The target is a bacterial endonuclease: MMKVYVLQSEKDGSQYVGMSNDTQRRLKEHNRGSVRSTKSKLPWKKIYEEKYENRIEARKREKYLKSAAGRRFRKTLGD

The starting antibody Fv, numbered sequentially along each chain: VH: QVQLVQSGAEVKKPGASVKVSCKASGYTFTDGVIHWVRQAPGQGLEWMGRILPYDGDTKYAPRLQDRVTMTRDTSTSTVYMELSSLRSEDTAVYYCARVRLFREAYWGQGTTVTVSS VL: DVVMTQSPLSLPVTLGQPASISCKSSQSLDPDFVINSLNWFQQRPGQSPRRLIYWISRRASGVPDRFSGSGSGTDFTLKISRVEAEDVGVYYCMQKSGWTLTFGQGTRLEIK

In silico complex, binder last:
């Protein structure tokens, strides 16, 4: 079971897209400052997640969410 | 500044339909999510559903899903709520709203719909 | 399918005294998943609702600091430390779950 998730920074409202089989643990890693790409914008909150049965489908969705079209969709997640 | 401006008051007979508009300004229309919430006289707020102007996706409250339709027109930055088979208990003020995760929530001025025989 | 239950439904308060409104959720709210967050709205007579509190305890812009929110799990509270005449109205808790909104029944605050 893989999850694709979106975090939003409480510092500046920026978003981060990731994949994990355990988003609760992964969020804690982000908020401990253990992830280089997100540590400058602590703290983070999880604002969205989707479940996928396998890594291949999860990666397709992660790739979409990181694209320009996905960025446009992710703007609605601020609501 | 963000504004949601709704169409004017309506008086309808039972069995008719009503279509209320909500024009958004002050932000990129397709970035937000518009909710419809109604309030019968002296009663609380009842969520009716929401539409994503981005792609037109909708979700309706189960009690209303057989009678409500929400649409949008991106060229005019306007959402519409249509309620069919009106009954006297549909008499209410109808609001459109944009509810951000944080910071502000924005509400239209409300549209009074009166259903009377 | 979340149900939000407020108490009391009617709250007469003497000016200058504290007020407290309870909101209970039928399902526990995840504190780490902000999109399932608890909000408080005020509706003055004849007006559209106004957000007071988001994310359980964060005051919206322009909201006086006499308003505070707290809670976790299924139990949430709005407090007004000193009620003023302008506070008359109906207060709603609202749980936001994705793009679905669920309102409590409302609490009518009146000056006695």
């Amino acid at each position: 079971m893989m999850k694709v998730y979106v975090l939003q920074s409480e510092k500046d409202g920026s978003q981060y897209v990731g994949m994990s089989n355990d988003t609760q643990r992964r969020l804690k890693e982000h908020n401990r400052g253990s992830v280089r790409s997100t540590k400058s914008k602590l703290p983070w909150k999880k604002i969205y997640e989707e479940k996928y049965e396998n890594r291949i489908e999860a990666r397709k969705r992660e790739k979409y969410l990181k694209s320009a079209a996905g960025r446009r969709f992710r703007k609605t997640l601020g609501d | 500044q963000v504004q949601l401006v709704q169409s004017g008051a309506e008086v309808k007979k039972p069995g008719a339909s009503v279509k209320v508009s909500c024009k958004a300004s002050g932000y990129t229309f397709t970035d937000g999510v518009i909710h419809w919430v109604r309030q019968a006289p002296g009663q609380g707020l009842e969520w009716m559903g929401r539409i994503l102007p981005y792609d037109g996706d909708t979700k309706y409250a189960p009690r209303l899903q057989d009678r409500v339709t929400m649409t949008r027109d991106t060229s005019t930055s306007t959402v519409y709520m249509e309620l069919s088979s009106l009954r006297s208990e549909d008499t209410a003020v109808y609001y459109c709203a944009r509810v951000r995760l944080f910071r502000e929530a924005y509400w239209g001025q409300g549209t009074t719909v009166t259903v009377s025989s | 399918d979340v149900v939000m239950t407020q108490s009391p439904l009617s709250l007469p308060v003497t000016l200058g005294q504290p007020a407290s409104i309870s909101c209970k959720s039928s399902q526990s709210l995840d504190p780490d998943f902000v999109i399932n967050s608890l909000n408080w709205f005020q509706q003055r007579p004849g007006q559209s609702p106004r957000r007071l509190i988001y994310w359980i305890s964060r005051r919206a812009s322009g909201v006086p600091d006499r308003f505070s929110g707290s809670g976790s799990g299924t139990d949430f509270t709005l407090k007004i430390s000193r009620v003023e005449a302008e506070d008359v109205g109906v207060y709603y808790c609202m749980q936001k779950s994705g793009w679905t909104l669920t309102f409590g029944q409302g609490t009518r605050l009146e000056i006695k």

All structures and changes in binding described here are computed predictions, and none has been measured.

## Trial 1

Heavy D31K/L101V with light R58L is predicted to diminish binding sharply. In the starting design, heavy D31 rests against target K75, heavy L101 lies across target I47, G78 and D79, and light R58 forms a salt bridge with target E10. The swaps put a positive charge near a lysine, shorten a packing side chain and remove a charge pair. Any could matter, but the variant cannot be placed reliably. The starting design remains the current lead.

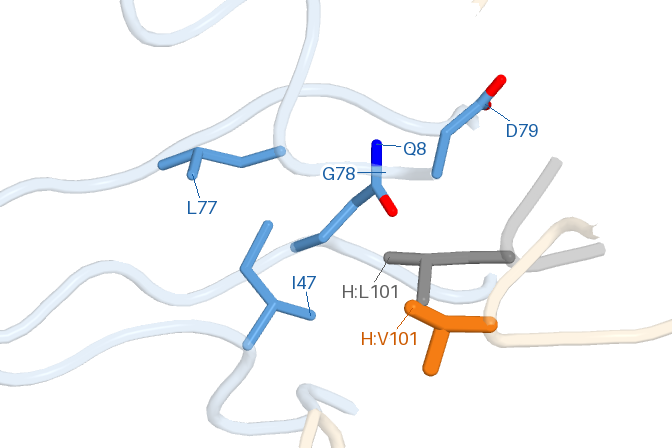
Heavy L101V, with the old side chain gray, the new one orange, and target I47, G78 and D79 blue. Dashes in these pictures mark polar contacts in a single prediction; the text follows the consensus of the predictions, so the two can differ.

## Trial 2

With heavy V99I and light K96R/G98L, predicted binding is essentially unchanged, and the swaps are dropped. Light R96 keeps the lysine's hydrogen bond to the backbone of target D79, while the other two positions only graze the target. Some contacts with target G78 and D79 disappear at no evident net cost.

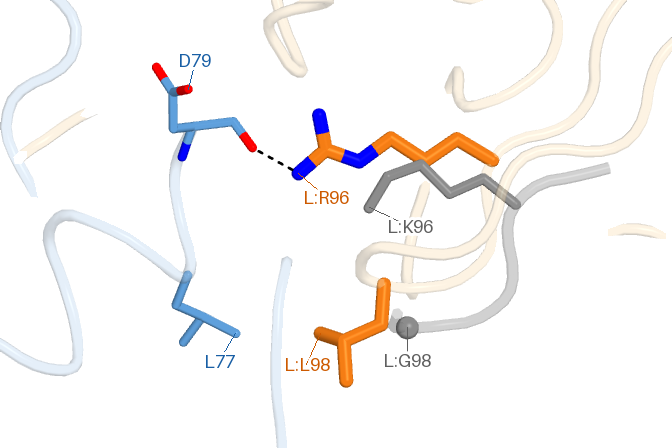
Light K96R/G98L beside target L77 and D79.

## Trial 3

Heavy Y54Q with light K96G/W99N ranks lower. Light G96 loses the bond to target D79, and light N99 gives up the tryptophan's packing against target T76 and L77. Heavy Q54 leaves target F73 and hydrogen-bonds to target K75. The antibody also shifts, so no single loss can be blamed.

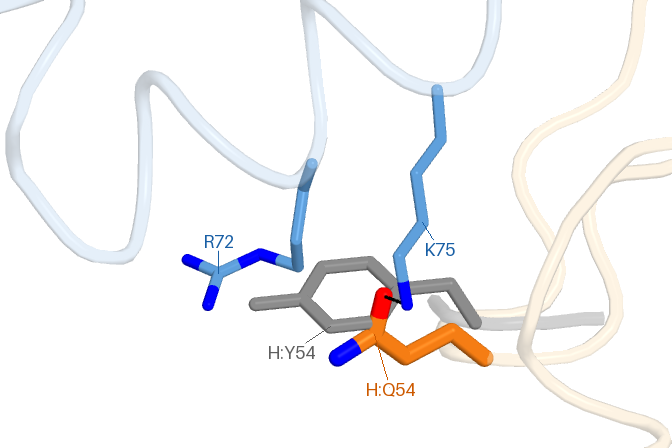
Heavy Y54Q near target R72 and K75, with the old binder superimposed on the new pose.

## Trial 4

Heavy V99I alone ranks about level with the current lead and is not kept. Both side chains merely brush target D79, so the extra carbon apparently finds nothing to grip.

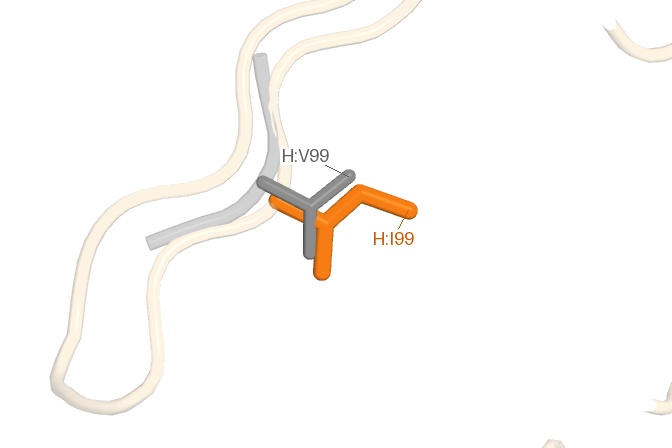
Heavy V99I, with no target residue near enough to show.

## Trial 5

Light D32E also leaves predicted binding about the same, and the current lead stands. The longer acid keeps its charge and still only skims target L27 and K46.

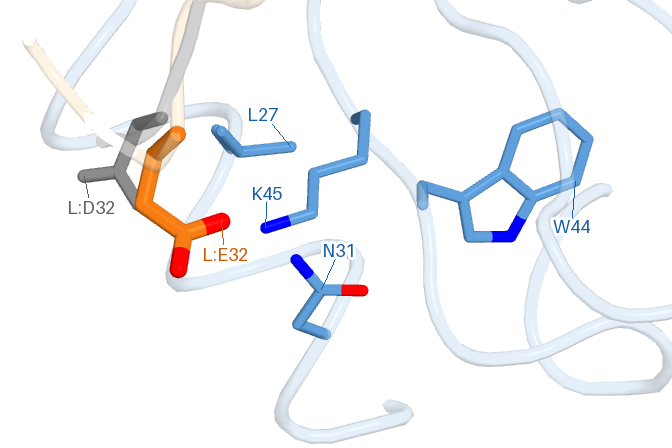
Light D32E with target L27, N31, W44 and K45.

## Trial 6

Light W99R is predicted to boost binding and becomes the current lead. The tryptophan packs against target T76 and L77 and bonds to the backbone of target T76 and D79. Arginine retains only the T76 backbone bond but adds one to that threonine's side chain. This helix end may suit a flexible hydrogen-bond donor better than a large ring.

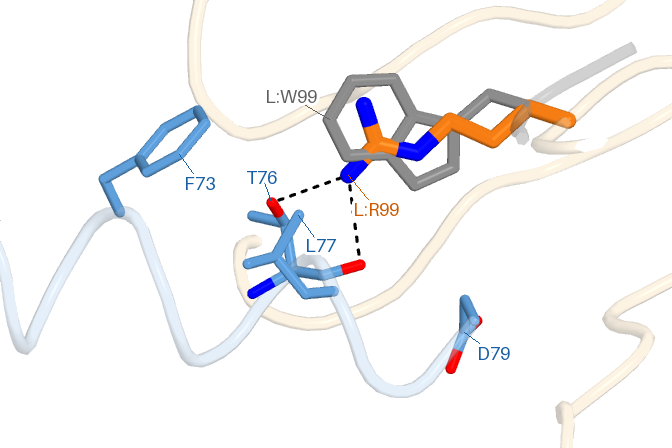
Light W99R among target F73, T76, L77 and D79.

## Trial 7

For heavy R100N with light R58K/R99Y, predicted binding is greatly reduced. Heavy N100 loses the salt bridge to target D79, and light Y99 loses the hydrogen bonds to target T76. Light K58 still pairs with target E10, which makes the other two swaps the likelier causes.

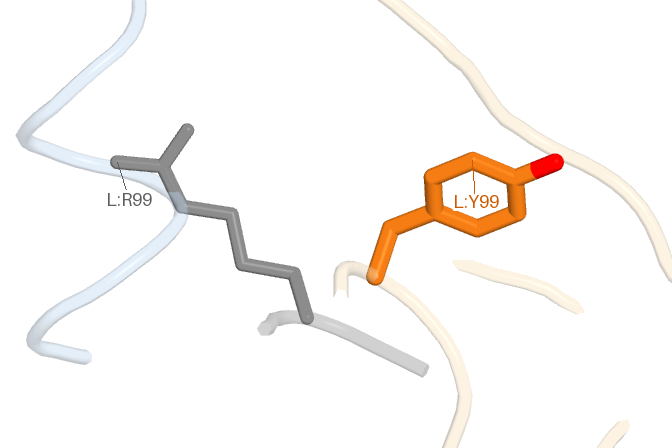
Light R99Y, with the old binder superimposed on the new pose and no target residue near enough to show.

## Trial 8

Heavy Y54Q/R98V with light D32Y ranks far lower. In the current lead, heavy Y54 lies against target R72, F73 and T76, heavy R98 forms a salt bridge with target D79, and light D32 is peripheral. Losing both the ring and the charge is a plausible cause, though the modelled complex is too uncertain to show new contacts.

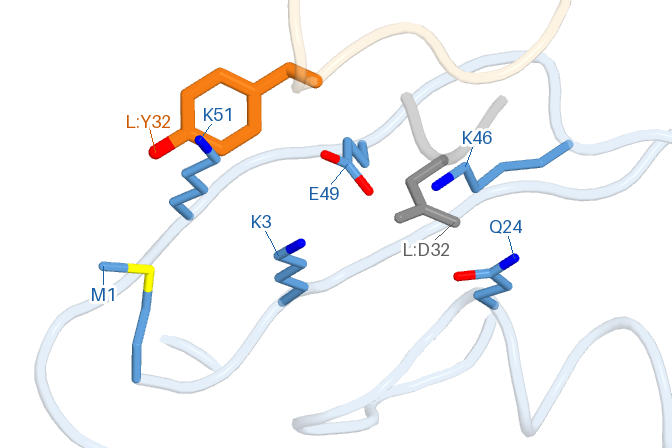
Light D32Y superimposed on the earlier pose, near target Q24, K46 and E49.

## Trial 9

Heavy F102R/E104G with light K96R improves predicted binding, and all three swaps carry forward. Heavy R102 gives up the phenylalanine's packing against target Q8, E10 and K45, and heavy position 104 has no lasting contact either way. Light R96 keeps its bond to the backbone of target D79, which light R99 now joins. The added positive charge may suit target E10 and D79, but the contacts do not single out a cause.

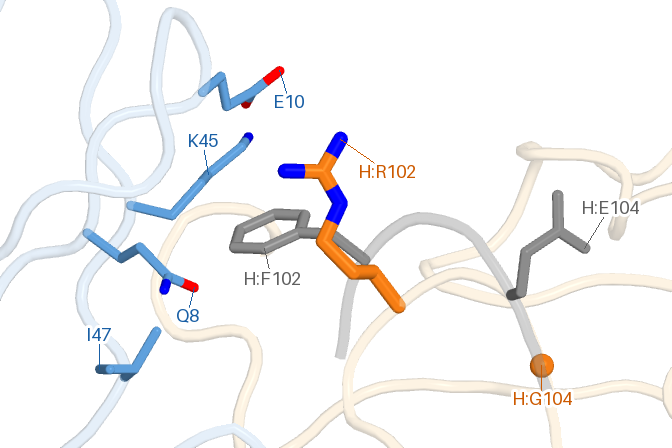
Heavy F102R/E104G with target Q8, E10, K45 and I47.

## Trial 10

Heavy D55N with light V34A/I35A ranks higher and becomes the current lead. The alanines shed packing around target I47, but light A34 keeps its backbone bond to target K46. Meanwhile, the backbone of light P31 gains a bond to target K45, light F33 settles against target I47, and light R99 against target T76. Smaller side chains may let the light loop seat better, although heavy N55, which makes no stable contact, could also contribute.

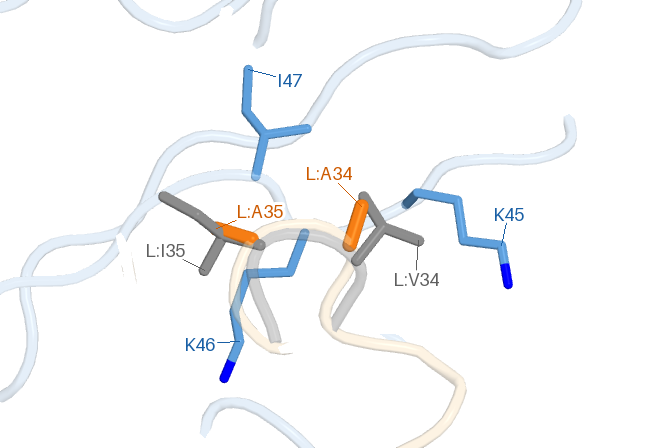
Light V34A/I35A along target K45, K46 and I47.

## Trial 11

Heavy L101K with light F33L/R96K is predicted to diminish binding severely, and no dependable pose emerges. In the current lead, light F33 spans the target strand from K46 to E49, and heavy L101 also touches target I47. Removing the ring and placing a charge by that isoleucine probably costs more than restoring light K96, which earlier leads accommodate.

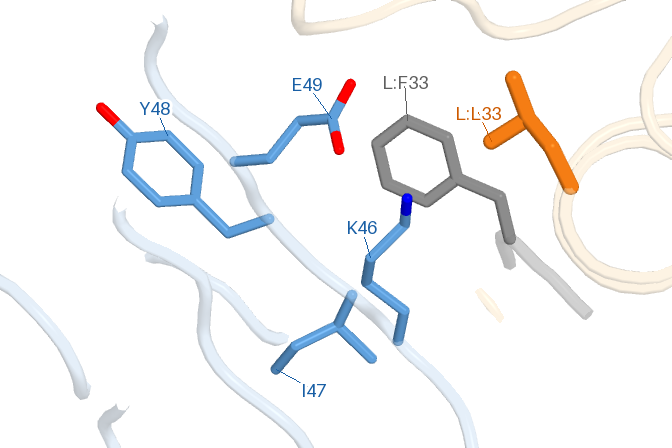
Light F33L superimposed on the earlier pose, beside target K46 through E49.

## Trial 12

Light A34V/R96Q/R99W ranks far below the current lead. Light V34 loses the backbone bond to target K46, and light Q96 lets go of target D79. Light W99 packs against target F73 and L77 but keeps only the backbone bond to target T76. The cost of tryptophan agrees with trial 6, and removing both arginines may unsettle the site around target D79, which moves toward heavy R102 and R103.

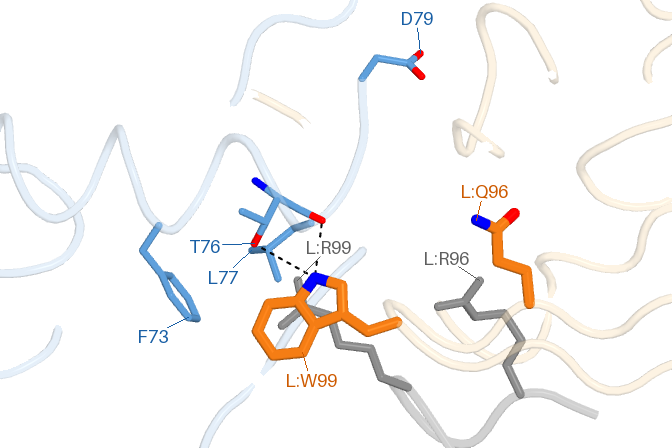
Light R96Q/R99W with target F73, T76, L77 and D79.

## Trial 13

Heavy R98K alone reduces predicted binding. Arginine both packs against target D79 and forms a salt bridge with it, whereas lysine holds no stable contact. Heavy V33 and R100 lose that aspartate too. Charge alone seems insufficient here, and arginine's reach and flat, branched tip probably matter.

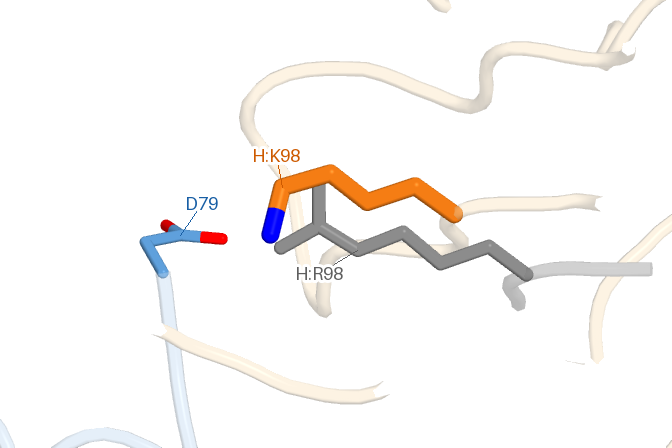
Heavy R98K beside target D79.

## Trial 14

With light A34V alone, predicted binding is essentially unchanged, so alanine stays. Valine regains its packing against target K45 and I47 and keeps the backbone bond to target K46. This position is therefore unlikely to explain trial 10 or trial 12 by itself.

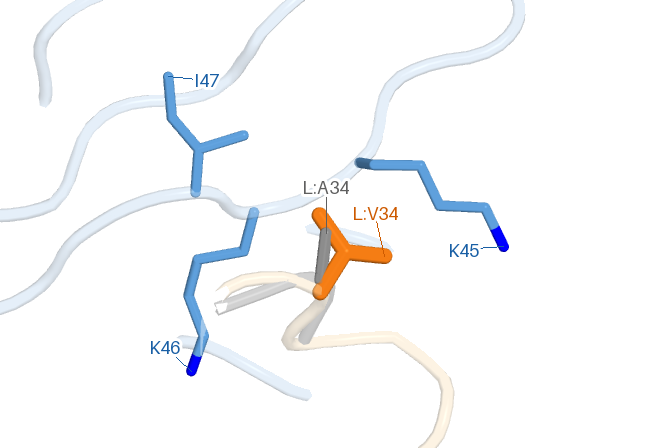
Light A34V along target K45, K46 and I47.

## Trial 15

Heavy D31L with light D30K/R58N greatly reduces predicted binding and leaves the pose unresolved. The swaps remove an acid resting on target K75, reverse a charge near target Q24 and take away the salt-bridge partner of target E10. Trial 1 also changes heavy D31 and light R58, which suggests that at least one matters, but neither is tested alone.

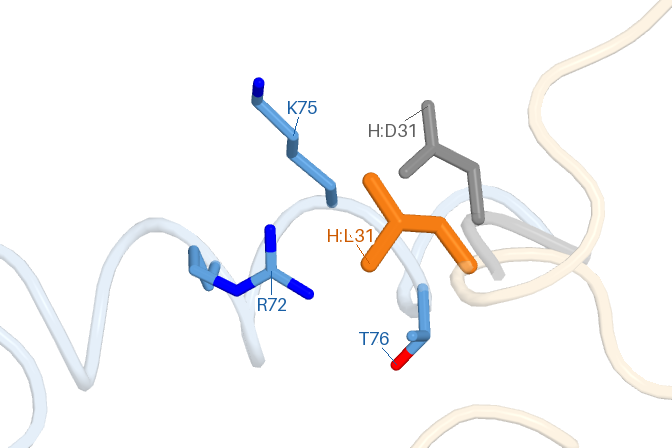
Heavy D31L superimposed on the earlier pose, near target R72, K75 and T76.

## Trial 16

Heavy R100N alone ranks lower. Asparagine still touches target D79 but cannot form the salt bridge, and heavy V33 and R98 lose contacts with that residue. As in trial 13, heavy V33 moves onto target T76, suggesting that both heavy arginines are needed to hold the aspartate in place.

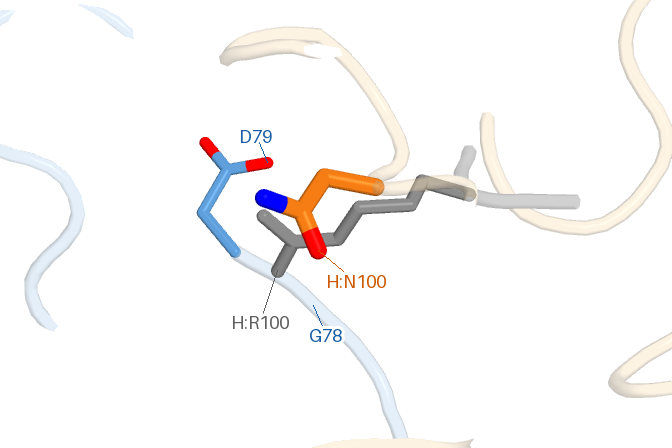
Heavy R100N next to target G78 and D79.

## Trial 17

Heavy R100T/R102H with light F33W is predicted to diminish binding. Heavy T100 forfeits the salt bridge to target D79, and light W33 covers the strand but misses target Y48. Heavy H102 gains a hydrogen bond and packing with target Q8, apparently too little to compensate. The lost bridge is a likely contributor, given trial 16.

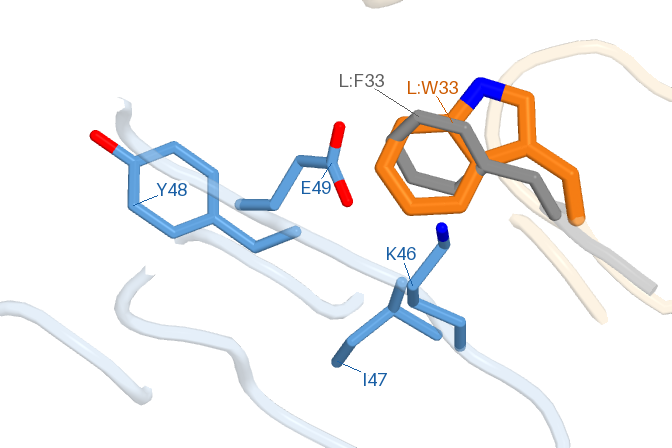
Light F33W against target K46 through E49.

## The resulting design

The best design comes from trial 10 and ranks far above the start. It carries heavy D55N/F102R/E104G and light V34A/I35A/K96R/W99R, and its interface is modelled with confidence.

Its sequence is: VH: QVQLVQSGAEVKKPGASVKVSCKASGYTFTDGVIHWVRQAPGQGLEWMGRILPYNGDTKYAPRLQDRVTMTRDTSTSTVYMELSSLRSEDTAVYYCARVRLRRGAYWGQGTTVTVSS VL: DVVMTQSPLSLPVTLGQPASISCKSSQSLDPDFAANSLNWFQQRPGQSPRRLIYWISRRASGVPDRFSGSGSGTDFTLKISRVEAEDVGVYYCMQRSGRTLTFGQGTRLEIK

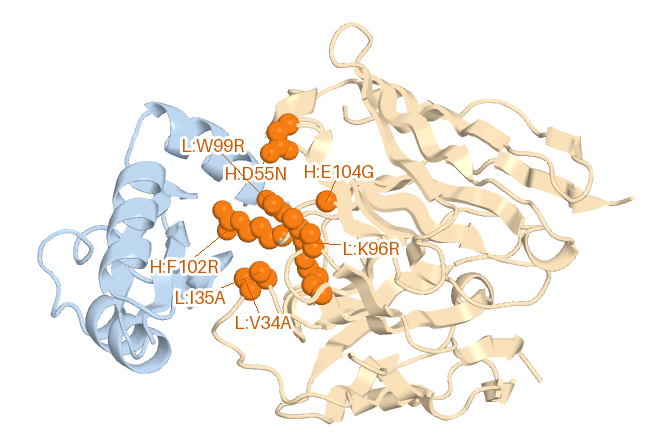
The final complex, with the target pale blue, the binder pale orange and side chains that differ from the start as orange spheres.

## What the predictions favor

The predictions favor arginines around the target's last residue, D79. Heavy R98 and R100 supply salt bridges, while light R96 and R99 bond to its backbone, with light R99 also holding target T76. Single swaps support arginine at heavy 98, heavy 100 and light 99. At light 96, lysine makes the same bond.

Evidence for the rest comes mostly from combined swaps. The favored designs keep phenylalanine at light 33 over the target strand, leucine at heavy 101 by target I47, and tyrosine at heavy 54 against the target helix. They also keep heavy D31 by target K75 and a positive partner for target E10 at light 58. Light 34 bonds through its backbone and accepts alanine or valine.

Avoid neutral residues at heavy 100, even lysine at heavy 98, and combinations that strip away those packing groups or charge pairs. Conservative swaps at the fringe, such as heavy V99I and light D32E, offer no predicted gain.